Side-chain preferences of a minibinder against a Hoeflea DUF86 protein

A methionine, flexible and nonpolar, lies between an aspartate and an arginine on successive turns of a helix in the DUF86 domain-containing protein from unclassified Hoeflea. Around it extends the site considered here, a mixture of hydrophobic and charged surface approached by a helical minibinder of 81 residues. All structures and outcomes below are computed, so each verdict reflects a predicted interface and no measured affinity.

Target sequence: MIDDPYLADMMKSMLAWCEKAETIASYQQLDSFRVDEIRQLALAKVVEQIGETAGRMLERWPDWVKANQQLRLIDAYAMRNRLVHGYDRIDLEILFYTARETVPQLAAQLRTILGGFDDKS

Starting binder sequence: SEERERQLAIARFLYRNRDRVEADNPAARRLLEIVERYAPENPDDIDLDRFSPEDLAEARRLFAELRGAGFGLVALLIPPR

Computed backbone of the complex, before any changes:
């Protein structure tokens, strides 16, 4: 349950990025991802934005982030720092599996926390 | 299989970044030690089938631990200051 509407808006923004990552990675095989430079750049940017949003949440609501360690927001911010400093050196396989496995878990957790806010117009 | 490809991805990632693997992560350090025993000149040529049965069994437990880290797999690599 979220009492801070600014925090809830940040979580909705993060969820929107997660949904883009799921779409980009959905139904792809690793071999097809390796040769699709446009999808690689798009996915790297989206995962970077998930981590950027995580960094803002950690800065603004550190106690809330500590209470919600299942979201792994500190780790998402760490991955963003790697992507910013070395996209051309990123391991494409690690990026692909992050999007296929970790991002959907984060999205599901965000939807659960935001469940009460989804009924607001 | 997709699990085998995941394991290869983790092994290659650790090996490519071996100078920067976080010293305080025992699973990553131990897996890297095993990988280094079999490391070819090109990390893309890492082949789990060349591991001894004992090393492969240990490596599979360590892969499972590291795969569960999610975003944290990249966090094993702390940028220099």

In the starting model, binder helix 1 runs past target E93, I94, Y97 and E101, while helix 4 presents F71 to a pocket between target A76 and T102. Each candidate is made from the template, meaning the best design so far, and mutations always refer to the binder.

The first candidate is R6Q/F71I/V74T. Binder R6 lies against target Y97 and forms a salt bridge with E101, F71 contacts target D75, A76, T98, T102, V103 and L106, and V74 meets target M79. Predicted affinity falls steeply, and no reliable pose emerges. Isoleucine may fill the pocket less well than a phenyl ring, although the other mutations could contribute.

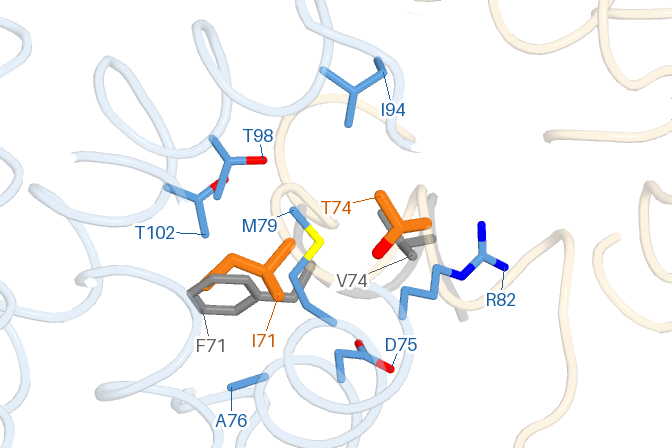
F71I and V74T near target D75, M79 and T102, with old side chains in gray, new ones in orange and target residues in blue. Throughout, dashed lines are the polar contacts of just the one model drawn; only those that persist from model to model count as bonds in the text.

E5V/G68A/F71Y adds a hydroxyl to the same ring and alters E5, which grazes target L30 and Y97, and G68, which grazes target R72. The calculation disfavors it and cannot place the binder with confidence. One possible cost is burying a polar group among nonpolar side chains.

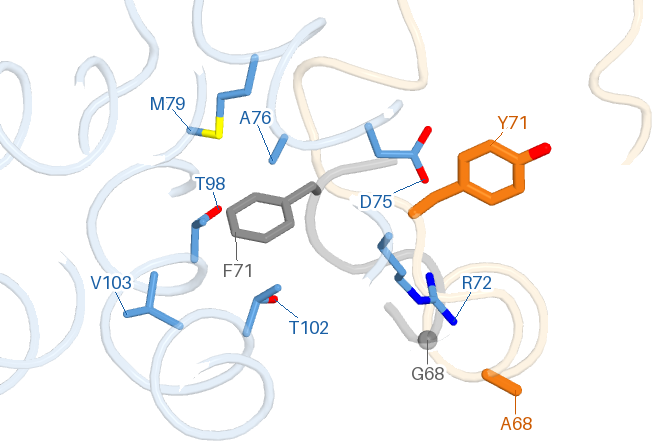
F71Y and G68A, overlaid on the template pose, near target R72, A76 and V103.

In A69S/L73F, the alanine being replaced makes a backbone hydrogen bond to target R72, and the leucine rests on target I94. The pair is predicted to be harmful. The resulting pose is uncertain, so the contacts do not reveal which mutation is responsible.

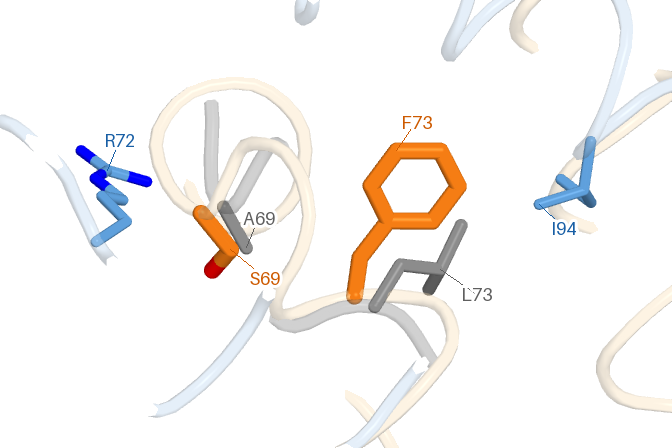
L73F and A69S with target R72 and I94.

E2K/G72H/L77W reverses the charge of E2, the salt-bridge partner of target R100, and enlarges G72 and L77, which lightly touch target D75 and R82, respectively. Predicted affinity falls, with no dependable placement of the binder. Repulsion between lysine and target R100 is plausible, as is crowding by the new rings.

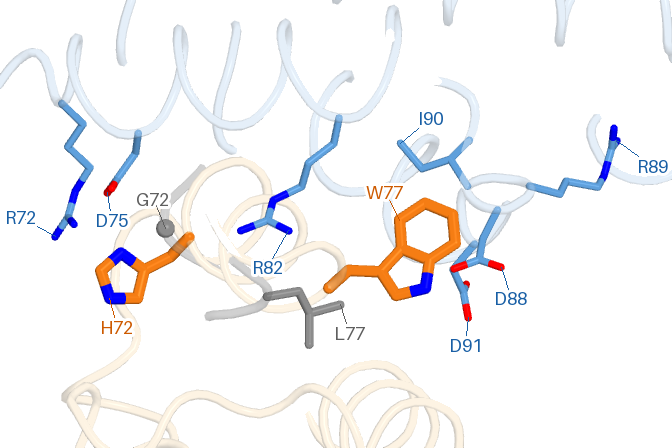
L77W and G72H near target R72, D75, R82 and I90.

A9K/R67Y/A69M changes the residues that pack against target E93, pair with target E101 and hydrogen-bond to target R72, in that order. It is strongly disfavored, and the complex is poorly defined. Tyrosine cannot preserve the salt bridge, and long side chains may not fit where the alanines sit.

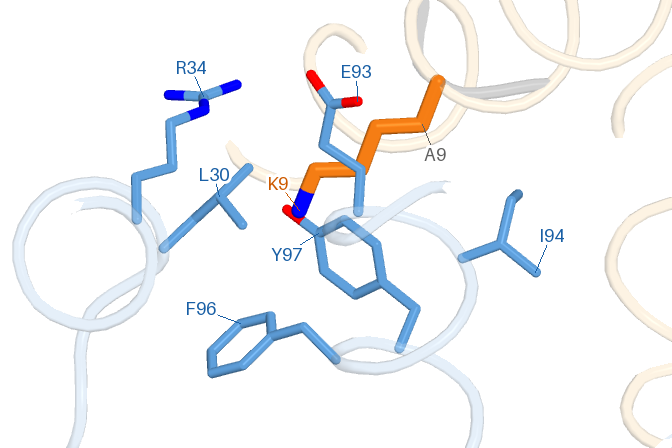
A9K, overlaid on the template pose, near target E93, I94 and Y97.

E5R/G70D alters marginal contacts, those of E5 with target Y97 and L30 and of loop residue G70 with target T102. Predicted affinity is essentially unchanged, and the template is retained. D70 forms a salt bridge with target R72, packs against T98 and T102 and hydrogen-bonds to the latter, while R5 remains peripheral. Binder E2 loses its bridge to target R100, which may offset these gains.

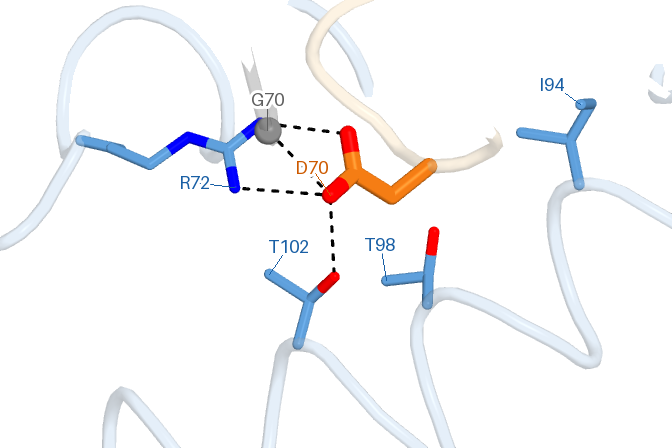
G70D near target R72, T98 and T102, with the old binder overlaid on the new pose.

A9K/F71M revisits the alanine beside target E93 and the ring in the pocket. The combination is predicted to be very harmful and yields no trustworthy pose. Isoleucine, tyrosine and methionine have now all appeared at position 71 in disfavored candidates, suggesting that this template prefers phenylalanine, though none is tested alone.

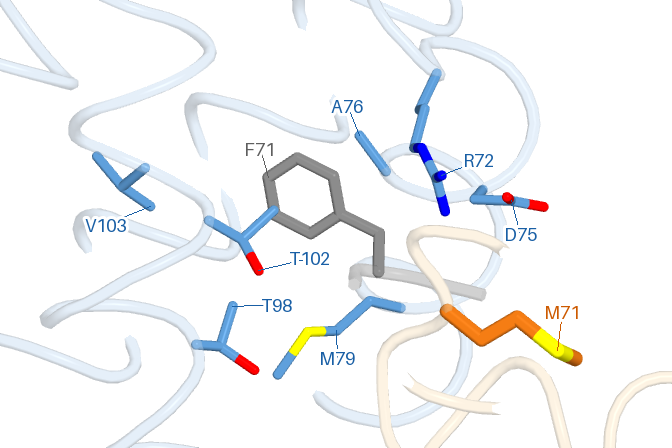
F71M, overlaid on the template pose, among target A76, M79, T98 and V103.

R6I/D24E/L73F replaces the arginine that contacts target Y97 and E101, a loop aspartate with no steady target contact, and the leucine on target I94. Predicted affinity rises, and all three mutations enter the template. The pose shifts: I6 keeps the contact with target Y97 without the salt bridge, and E5 now lies against that ring too. Binder A75 meets target M79 and makes a backbone hydrogen bond to R82, while binder R20 no longer sits close to that like charge. Neither E24 nor F73 holds a steady contact. Nonpolar packing on the tyrosine and relief of repulsion may explain the gain, but no mutation can be credited individually.

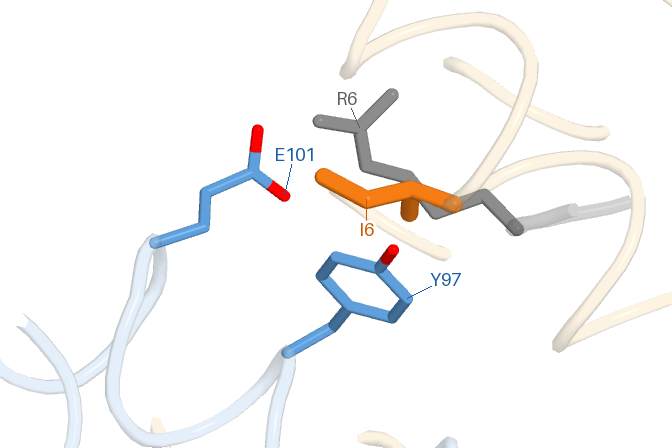
R6I beside target Y97 and E101.

I10E/G72L/L76F changes residues that only brush target I94, D75 and R82, respectively. The calculation strongly disfavors it and finds no convincing arrangement. A carboxylate beside target I94 may be poorly accommodated, and extra bulk on helix 4 could obstruct a close approach.

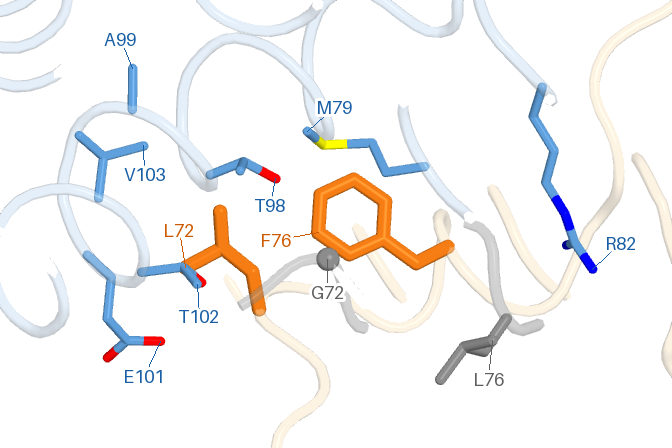
G72L and L76F, overlaid on the template pose, near target M79, R82, T98 and T102.

In E5L/R12K/P80E, the original glutamate lies on target Y97, the arginine pairs with target E93, and the proline skims target R82. Predicted affinity drops sharply. Without a reliable pose the cause is unclear, although lysine offers less extensive hydrogen bonding than arginine and removing proline may loosen the binder's tail.

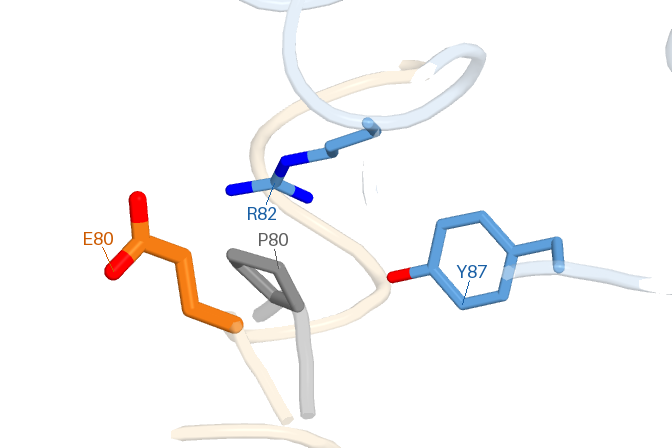
P80E, overlaid on the template pose, with target R82 and Y87.

V74I/L77A modifies helix 4, where V74 makes only glancing contact with target I94 and T98 and L77 has no steady partner. Predicted affinity rises greatly, and this candidate becomes the template. The pose shifts again, with I74 against target D75 and A77 against target A78. Binder F73 now takes over the pocket from F71, contacting target D75, A76, M79, T98, T102 and L106, and binder L76 settles among target M79, I90, I94, L95 and T98. The backbone of G72 hydrogen-bonds to target T102. A smaller residue at 77 may let the helix seat its hydrophobic face more closely, though its effect cannot be separated from that of V74I.

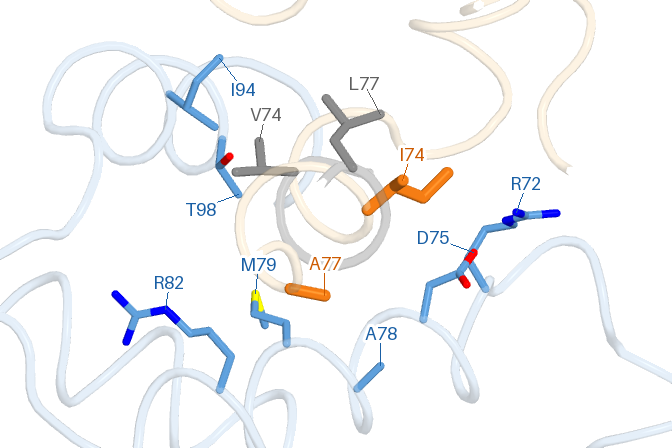
V74I and L77A near target D75, A78, M79 and I94.

A9T/R12K returns to helix 1, where A9 sits against target E93 and Y97 and R12 bridges to E93. The pair is disfavored by the calculation. T9 adds a hydrogen bond to target E93 and K12 keeps the salt bridge, but binder E2 and E5 lose their packing on target Y97. The branched threonine may displace the helix enough to outweigh its new bond.

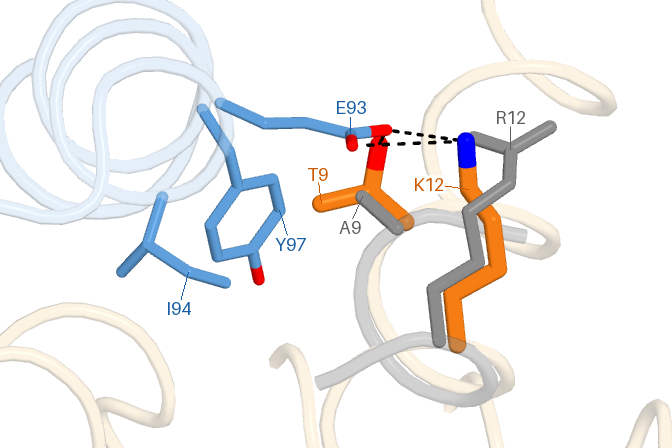
A9T and R12K with target E93, I94 and Y97.

The next candidate is I6L/R67K/A69V. I6 lies on target Y97 and E101, R67 pairs with target E101 and bonds through the backbone to Q105, and A69 has its backbone bond to target R72. These conservative mutations are predicted to be very harmful. L6 and K67 preserve and even extend the earlier contacts, whereas V69 packs against target R72 without the hydrogen bond, and E2 leaves target Y97. The lost bond may matter, but the contacts explain the size of the decline poorly.

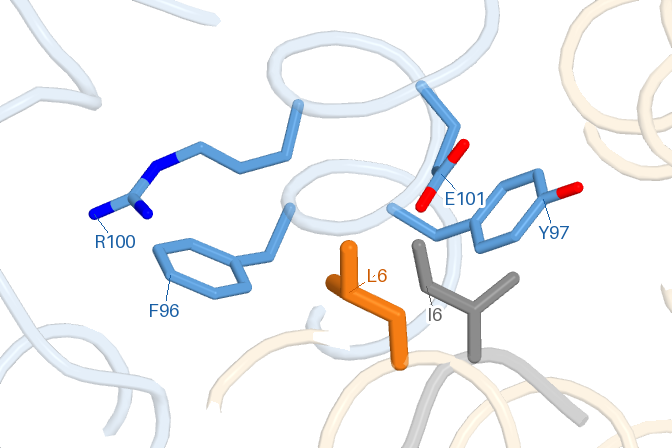
I6L among target F96, Y97, R100 and E101.

A69M/L76Y/P80R replaces that same alanine, the leucine lodged between target M79 and I94, and the proline now resting on target R82 and R89. A large fall in predicted affinity follows. Y76 contacts target M79 and R82 but gives up I90, I94, L95 and T98, while M69 and R80 scarcely reach the target. The hydrophobic patch probably suits leucine better than a larger, hydroxyl-bearing ring, although all three positions lose interactions.

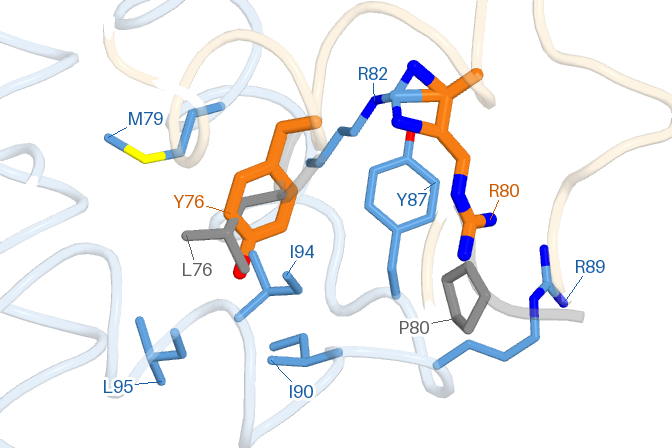
L76Y and P80R near target M79, R82, R89 and I94.

E2K/R12E reverses the charges that pair with target R100 and E93; E2 also lies against target Y97. The calculation disfavors this heavily, leaving the binding mode unresolved. Each new side chain would face a like charge, which suggests that these salt bridges help to position helix 1.

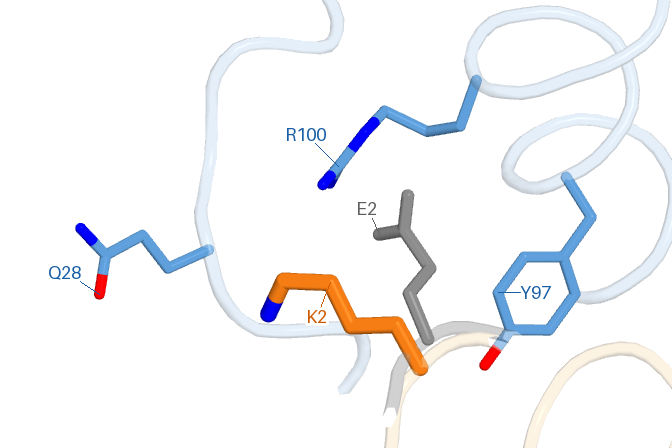
E2K with target Q28, Y97 and R100.

In R16H/A77E, the arginine is only loosely associated with target E93, while the alanine sits against target A78. Predicted affinity is much lower. Neither new residue keeps a steady contact, and binder L76 withdraws from target I90 and T98. A long, charged residue at 77 may push helix 4 away, consistent with the earlier gain when that position became smaller.

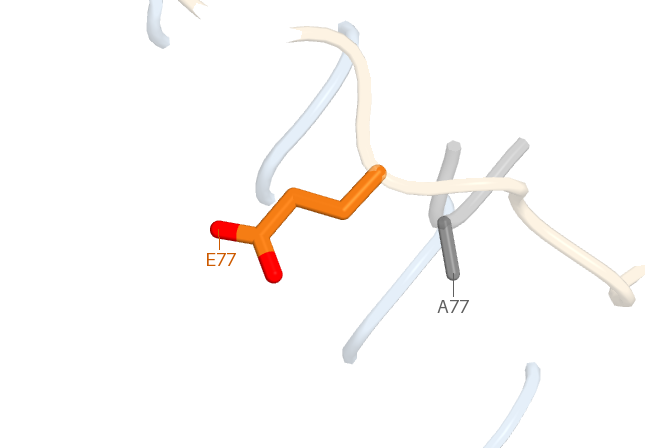
A77E, with the old binder overlaid on the new pose and no target residue near enough to be drawn.

E2R/L76A changes the partner of target R100 and shortens the leucine in the hydrophobic patch. Together they are predicted to be highly harmful. R2 sits near the like charge of target R100, A76 reaches only target M79, and binder I74 and A77 lose their contacts with target D75 and A78. Repulsion and an underfilled patch probably both contribute, despite some new contacts nearby.

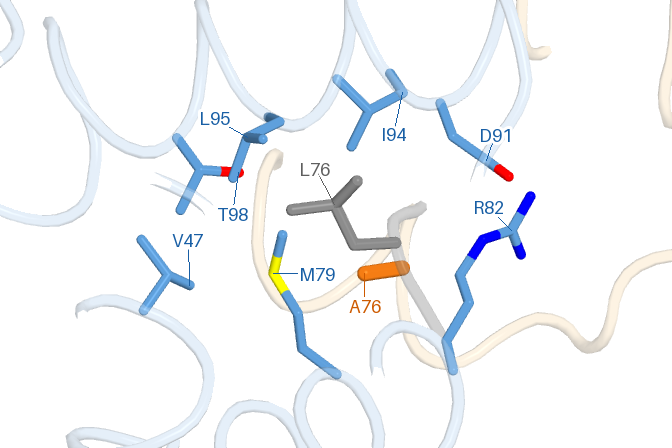
L76A among target V47, M79, I94, L95 and T98.

A9Y/R81A alters the alanine against target E93 and Y97 and the terminal arginine, which makes a backbone hydrogen bond to target R89. It is strongly disfavored. Y9 extends its packing to target I94, but E2 slips off target Y97 and A81 has no stable partner. Bulk at position 9 may again disturb helix 1, and release of the tail could add to the cost.

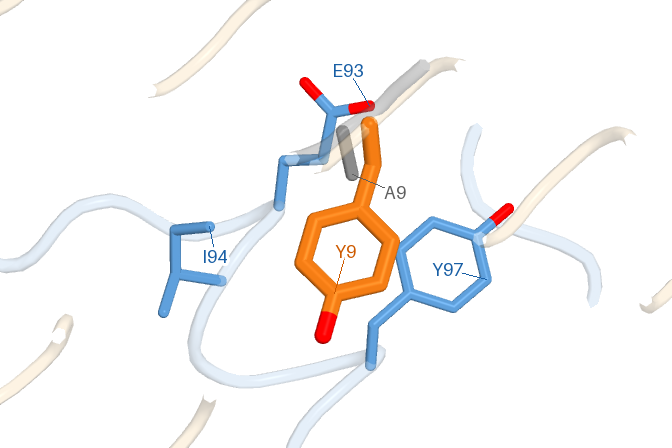
A9Y beside target E93, I94 and Y97.

The best design overall is the V74I/L77A candidate, which carries R6I/D24E/L73F/V74I/L77A relative to the start. Its predicted affinity is far higher than that of the starting binder, and its interface is modelled with confidence.

Final binder sequence: SEEREIQLAIARFLYRNRDRVEAENPAARRLLEIVERYAPENPDDIDLDRFSPEDLAEARRLFAELRGAGFGFIALAIPPR

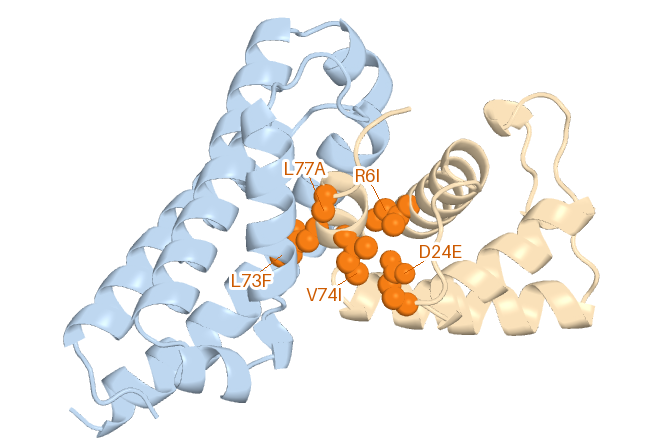
The whole final complex, with the target in pale blue, the binder in pale orange and side chains that differ from the start as orange spheres.

The predictions favor a binder that places hydrophobic side chains around target M79: phenylalanine at 73 in the pocket formed with target A76, T98, T102 and L106, and leucine at 76 against target I90, I94 and L95. Isoleucine at 74, alanine at 77 and glycine at 72 accompany this close fit. On helix 1 they favor isoleucine at 6 and alanine at 9 against target Y97, flanked by an acidic residue at 2 for target R100 and arginine at 12 for target E93. Binder F13 covers target I94, R67 pairs with target E101, A69 makes a backbone bond to target R72, and P80 and R81 hold the tail near target R82 and R89.

Because every candidate combines mutations, these positional preferences remain inferences. Taken together, the predictions argue against reversing the charges at 2 and 12, enlarging the small residues at 9, 69, 72 and 77, or exchanging the leucine at 76 for either an aromatic ring or a much shorter side chain.